# A minibinder against a Death-on-curing family protein

## The starting design

The starting design is a 77-residue minibinder that lays its helix 2 across a largely helical face of a Death-on-curing family protein from Pseudomonadota. Structures and binding effects throughout are predictions from modelled interfaces, not measurements.

Target: MSTPLDIDAVVLINEALTGNRCSEERKQRVGGCLSSYSYYDTVREQITSIVVSLLKGHFFQDGNKRTALAIYLDLCQNNGIKFLSDQDRLGDVLIDIAANQRGITENTRLLFPD

Starting binder: MSLEELVKKYGKNLSEEEVKVREQAVKALLEYLNFKGYPIDEEILKELVARVFKGELEPKDIYEELKKIYGKEYFKN

The two are predicted to dock like this:
Amino acid sequence: MSTPLDIDAVVLINEALTGNRCSEERKQRVGGCLSSYSYYDTVREQITSIVVSLLKGHFFQDGNKRTALAIYLDLCQNNGIKFLSDQDRLGDVLIDIAANQRGITENTRLLFPD
Amino acid sequence: MSLEELVKKYGKNLSEEEVKVREQAVKALLEYLNFKGYPIDEEILKELVARVFKGELEPKDIYEELKKIYGKEYFKN
Repeated sequence: MSTPLDIDAVVLINEALTGNRCSEERKQRVGGCLSSYSYYDTVREQITSIVVSLLKGHFFQDGNKRTALAIYLDLCQNNGIKFLSDQDRLGDVLIDIAANQRGITENTRLLFPD
Repeated sequence: MSLEELVKKYGKNLSEEEVKVREQAVKALLEYLNFKGYPIDEEILKELVARVFKGELEPKDIYEELKKIYGKEYFKN
């Protein structure tokens, strides 16, 4: 990724979206769990890995879907990647990913269908 | 006034590292609000963002202040 993810920024984004304070324990979990995205070769897969982790990882008491949405938008824009701009379609894709067990290739196709 | 300009003007009392993290978080919040399409007065947003970089607010307070101004249901999914 040409514009890497700042883990501390992810926590502040969740706090901004929810109005809640994130505990130090949860901050540590976010940092540990989001560091593995670099194992993927493409920016699309890297973004997908992060988004899936945020949707499924239960890092936050509230706003996990909203945080995943905000991070998806921010990473796509910062890295010059075309994203799903239709609010309803993106919302449905995020719900679908959260509710199902898929690999990185299929989830990437869902977030980046063309 | 852009987010970058607000940071330059008001962010002198925060460390360089703190400014960077807050700027990334505020940017992501603004992108989210724009994507959702909520009509929000640009001057209100500018004021709240300026207060974050002055140290008067935290990033978590921006959306809560907007909810107070516009009402909780204004930002319904």

Along helix 2, binder V21, Q24, A25, A28 and L29 cover the target stretch from D8 to A16. Binder Y32 and F35 reach the nonpolar surface around target L69, while K27 and K36 hydrogen-bond to target N78 and Q87. Helix 4 and the loop before it meet target E15 through R21. Each design is compared with the baseline, the best one so far.

## Helix 2 and its neighbours

Q24L+K36E+Y63W gives a large predicted loss. In the baseline, binder Q24 touches target A9, K36 hydrogen-bonds to target Q87, and Y63, on helix 4, rests on target L17. The variant has no reliable placement, so the cause stays open.

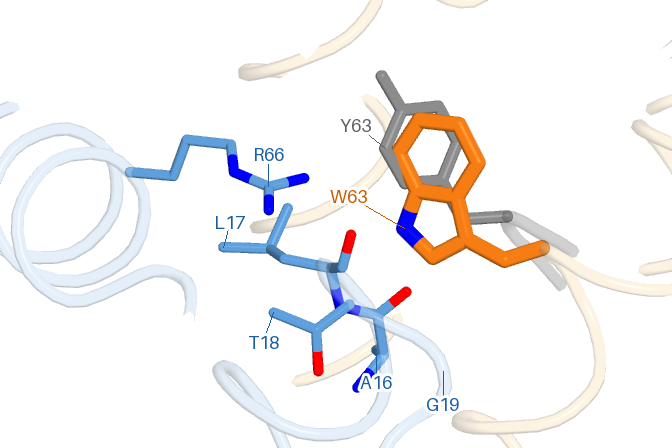
Y63W near target L17, T18 and G19, with the old side chain gray, the new one orange and target residues blue. Here and below, any dashes link polar atoms that lie close in one sampled model; only those that persist from model to model count as bonds in the text.

With V21L+L29N, computed binding drops sharply. Binder V21 lies against target D8 and L12, and L29 against target A16. No dependable complex emerges, though a polar asparagine plausibly suits the methyl group of A16 poorly.

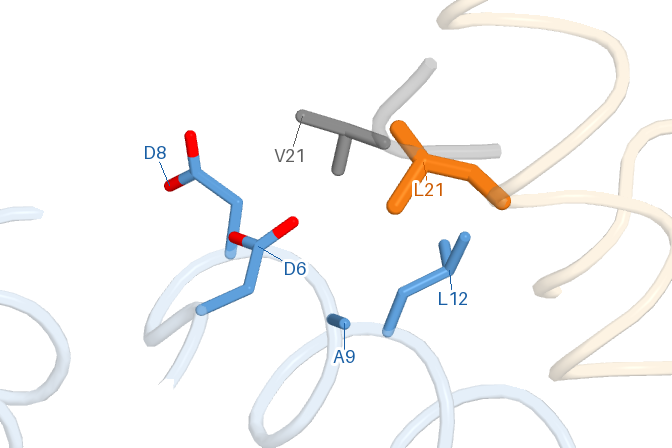
V21L beside target D8, A9 and L12.

R22M+L29A is expected to reduce affinity. Binder M22 settles against target L12, which arginine only grazed, but A29 no longer reaches target A16, and the hydrogen bond to target Q87 disappears. Position 29 may need nonpolar bulk.

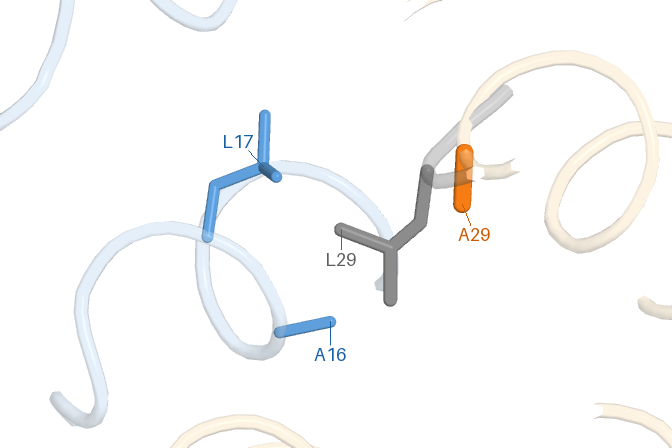
L29A beside target A16 and L17.

## The middle of helix 2

R22E+E31P+Y32W brings a steep predicted loss. Binder E31 normally touches target Q77, and Y32 fits among target L17, R66, L69 and A70. The new arrangement is uncertain: proline may disrupt the helix, or tryptophan may crowd the site.

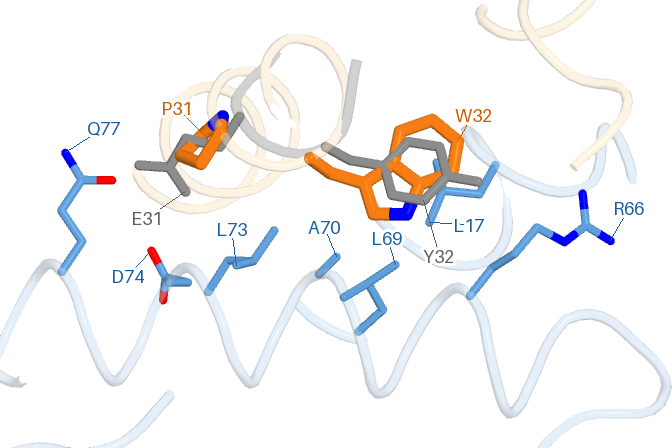
Y32W and E31P near target L17, L69, D74 and Q77.

Computed binding also falls far with A28S+Y32P. Binder A28 nestles against target I13 and D74, one turn from Y32. The variant cannot be placed with confidence; proline both removes the ring and interrupts helical hydrogen bonding, a likely double cost.

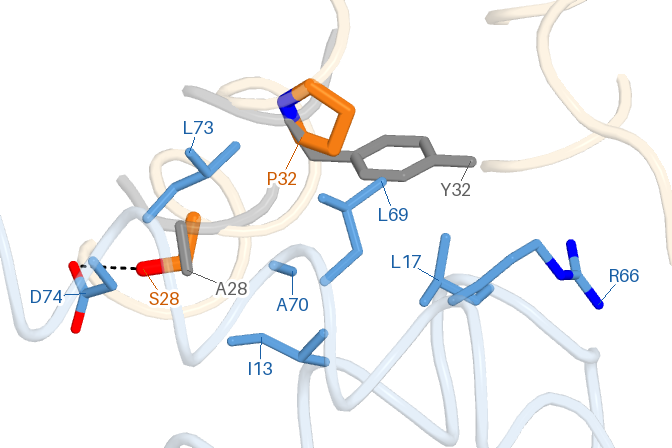
Y32P and A28S near target I13, L17, A70 and D74.

R22T+Y32Q+E64N is expected to reduce affinity greatly, and its position on the target is unresolved. Binder R22 and E64 have only peripheral contacts, at target L12 and G19, so suspicion falls on trading the tyrosine ring for a flexible amide.

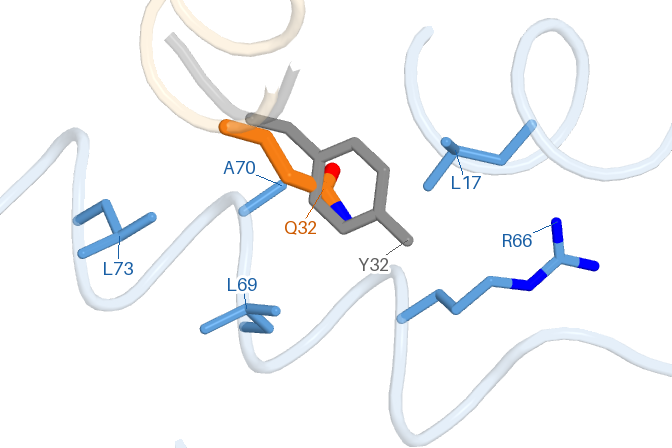
Y32Q among target L17, R66, L69 and A70.

For Q24K+A28S+Y32L, the predicted loss is again large. Binder K24 gains a salt bridge to target D6, and S28 a hydrogen bond to target D74. L32 keeps the nonpolar contacts but misses target R66, and the bond to target Q87 is lost. The added polar links apparently cannot compensate.

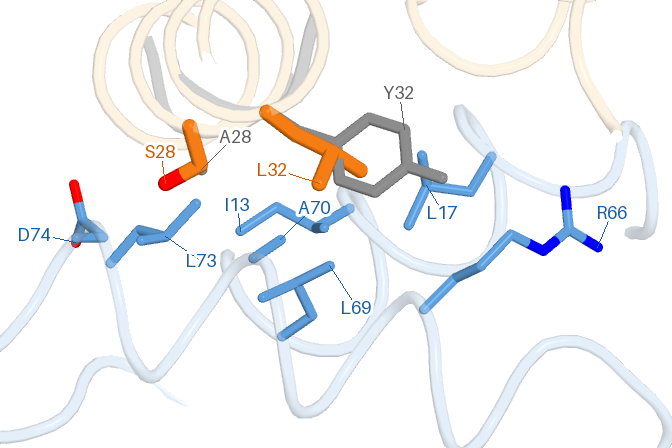
Y32L and A28S near target I13, R66, L69 and D74.

## The edges of the interface

A25L+E58M+E64K sends computed binding down. Binder L25 extends from target L12 to I13, but V21 loses its contacts, perhaps displaced by the bulkier neighbour. M58 gives up the loop's salt bridge to target R21, and K64 leaves target G19.

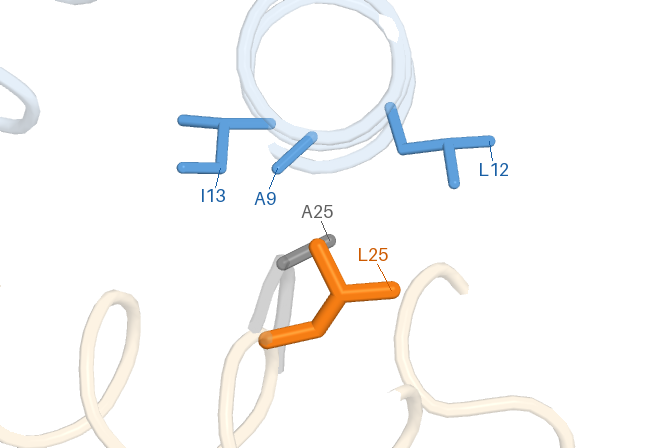
A25L beside target A9, L12 and I13.

V21L+Q24K+K36L yields a predicted gain. The longer binder L21 adds target A9 to its contacts with D8 and L12. Binder K24 pairs with target D6, and K27 with target D74, while L36 touches target Q87 without hydrogen bonding. Fuller packing and complementary charge may both help. All three replacements enter the baseline.

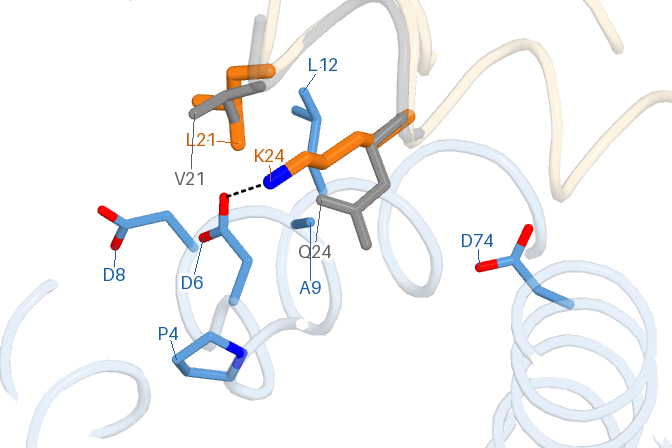
V21L and Q24K near target D6, D8, A9 and L12.

L29W+L36K is expected to enhance affinity. Binder W29 lies firmly against target A16 and L17, which leucine only brushes in the baseline, and the returning K36 restores the hydrogen bond to target Q87. Binder Y63 also reaches target T18 and G19. The broad ring probably fills spare room, although the lysine may share the credit. Both are carried forward.

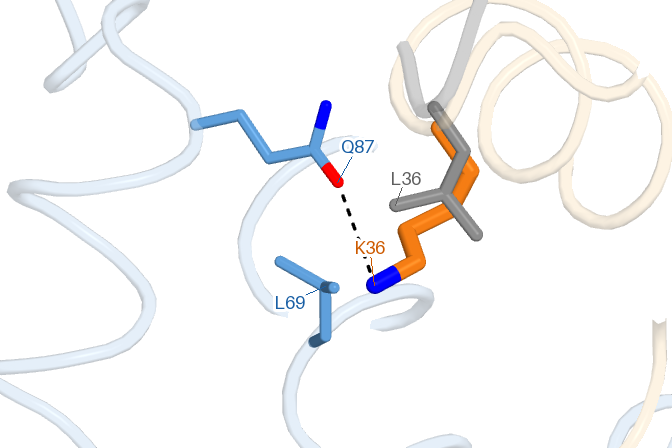
L36K beside target L69 and Q87.

A large predicted loss follows L21I+K27Y. Binder I21, branched close to the backbone, misses target A9. Y27 forfeits lysine's salt bridge to target D74 and hydrogen bond to N78, finding no lasting partner. The salt bridge from binder E58 goes too.

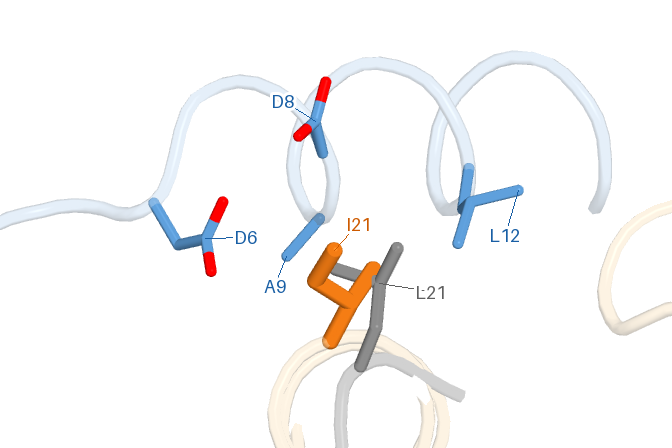
L21I beside target D8, A9 and L12.

E31L+K60S leaves computed binding essentially unchanged. Binder L31 removes an acid near target D74 and adds contact with target L73. S60 removes a positive charge near target R21 and hydrogen-bonds to it, but loses target G19, and binder E58 loses its salt bridge. These effects may cancel, and the baseline stays.

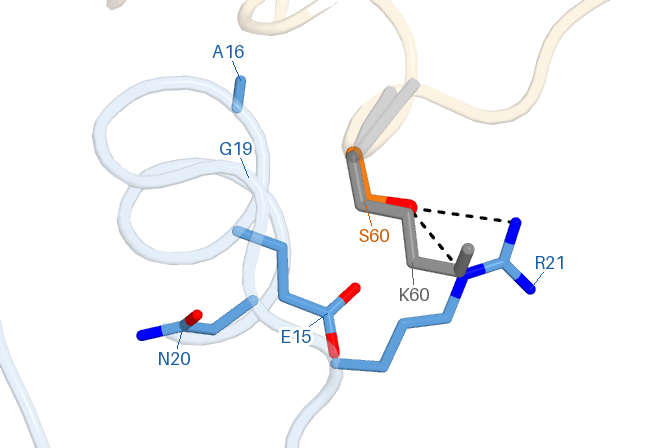
K60S near target E15, G19 and R21.

With A28V+E58R+K60E, computed binding goes down steeply. Binder R58 now faces target R21, and E60 faces target E15, so both meet like charges. V28 adds contact with target A70, while binder K24 switches from target D6 to D74. Repulsion is the likeliest explanation.

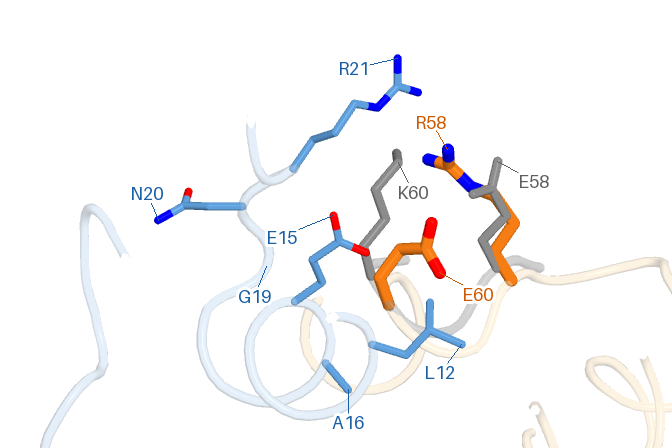
K60E and E58R near target E15 and R21.

## Along the length of helix 2

Y32F+F35M+F75R is expected to reduce affinity severely. The replacements remove the hydroxyl of binder Y32 and the ring of F35, which spans target L69, L73, S85, Q87 and L90. Binder F75, in a loop, only skims target R66. Without a trustworthy complex, the loss cannot be assigned.

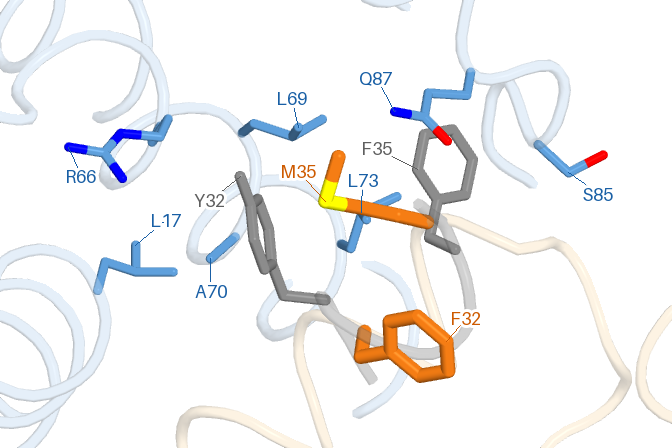
F35M and Y32F near target R66, L69, L73 and Q87.

L21F+K27S+F75L produces a large predicted loss, with no settled binding arrangement. Phenylalanine may be too bulky for leucine's place beside target A9 and L12, and serine is probably too short to reach target D74 and N78 as lysine does.

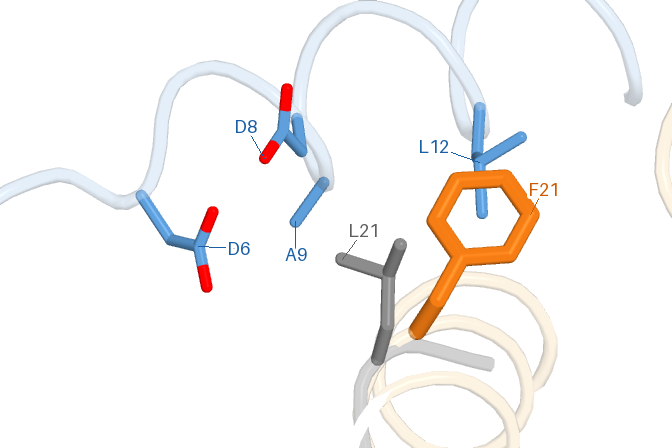
L21F near target D8, A9 and L12, with the variant laid onto the earlier design's pose.

Computed binding plunges with L21V+E31P, and the placement is again unreliable. Valine at binder position 21 was workable in the starting design, which points toward the mid-helix proline opposite target Q77.

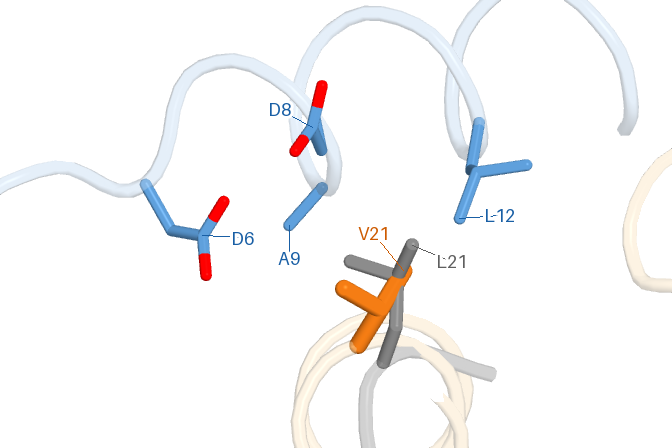
L21V beside target D8, A9 and L12.

K27R+F35H+E58W gives a heavy predicted loss. Arginine keeps the charge facing target D74, but histidine brings polarity to the target's leucine patch, and tryptophan cannot form a salt bridge with target R21. These remain guesses, since no convincing complex forms.

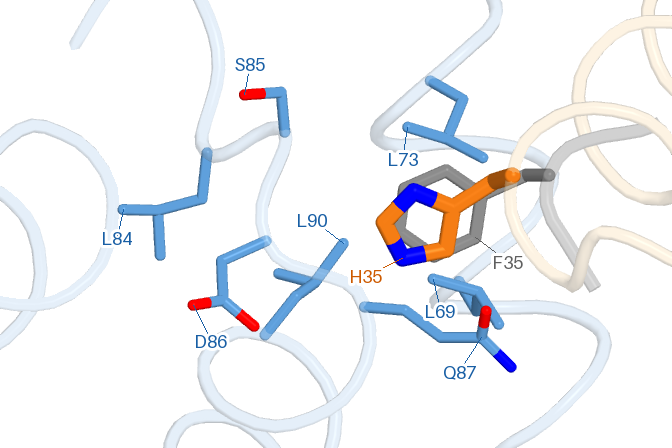
F35H among target L69, L73, Q87 and L90.

## Helix 4 and the target loop

K24Q+E31N+K60I is expected to enhance affinity. Binder Q24 gives up the salt bridge to target D6 and returns to target A9. N31 hydrogen-bonds to target Q77 without placing an acid beside D74. I60 keeps lysine's contacts, adds target N20 and carries no charge to repel target R21. Relief of both repulsions plausibly contributes, and this becomes the baseline.

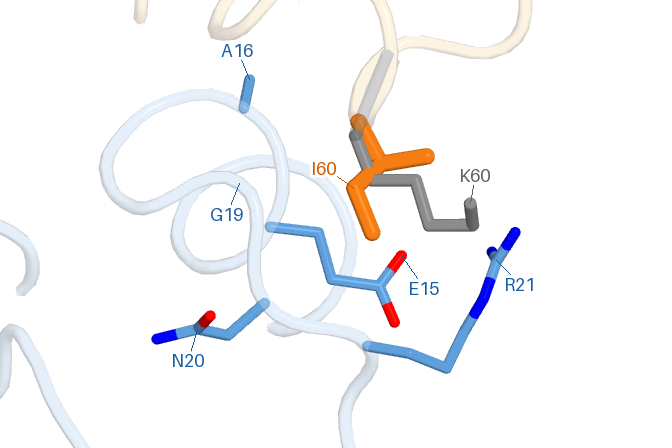
K60I against target E15, G19, N20 and R21.

R22I+K36Y+I60Y sends computed binding far down. Binder I22 makes no steady contact, and Y36 trades the hydrogen bond to target Q87 for contact with target L69. Y60 keeps isoleucine's contacts and hydrogen-bonds to target R21, while binder E58 loses its salt bridge there. The lost polar links may matter, but the contacts do not fully explain so large a drop.

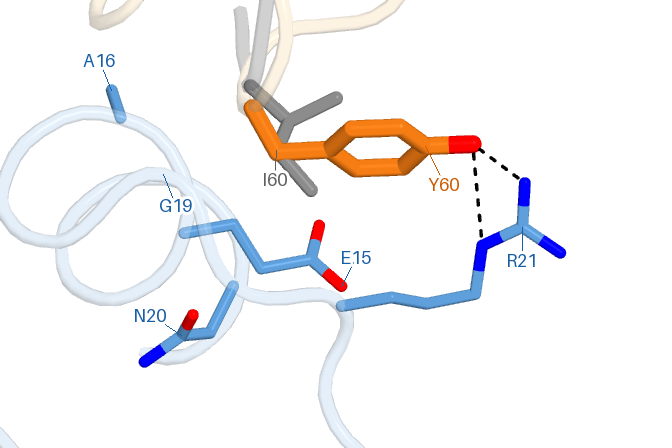
I60Y against target E15, G19, N20 and R21.

## The whole interface

The best design is the start with V21L+L29W+E31N+K60I, positions 24 and 36 having returned to their original residues. It shows a large predicted gain over the start and a confidently modelled interface.

Final binder: MSLEELVKKYGKNLSEEEVKLREQAVKAWLNYLNFKGYPIDEEILKELVARVFKGELEPIDIYEELKKIYGKEYFKN

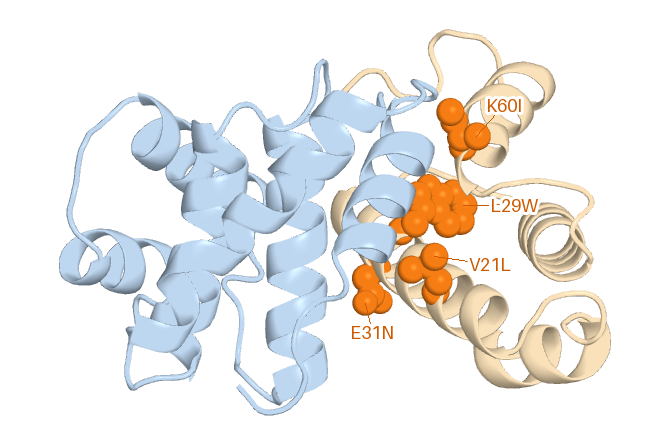
The final complex, with the target pale blue, the binder pale orange and side chains that differ from the start as orange spheres.

Every design combines replacements, so preferences at single positions are inferences. The predictions favor an intact helix 2 with a nonpolar face: leucine at 21 against target A9 and L12, small alanines at 25 and 28, and a large hydrophobic residue such as tryptophan at 29 over target A16. Binder Y32 and F35 appear to anchor the interface around target L69, since every design replacing either has a large predicted loss.

Around that core, the predictions favor lysine at 27 near target N78, lysine at 36 for target Q87, and a neutral residue such as asparagine at 31 near target D74 and Q77. Beside target R21 they favor glutamate at 58 and an uncharged, medium-sized isoleucine at 60. They disfavor proline in helix 2, small or polar residues at 29, like charges facing target E15 or R21, and extra bulk that comes at the cost of an established salt bridge or hydrogen bond.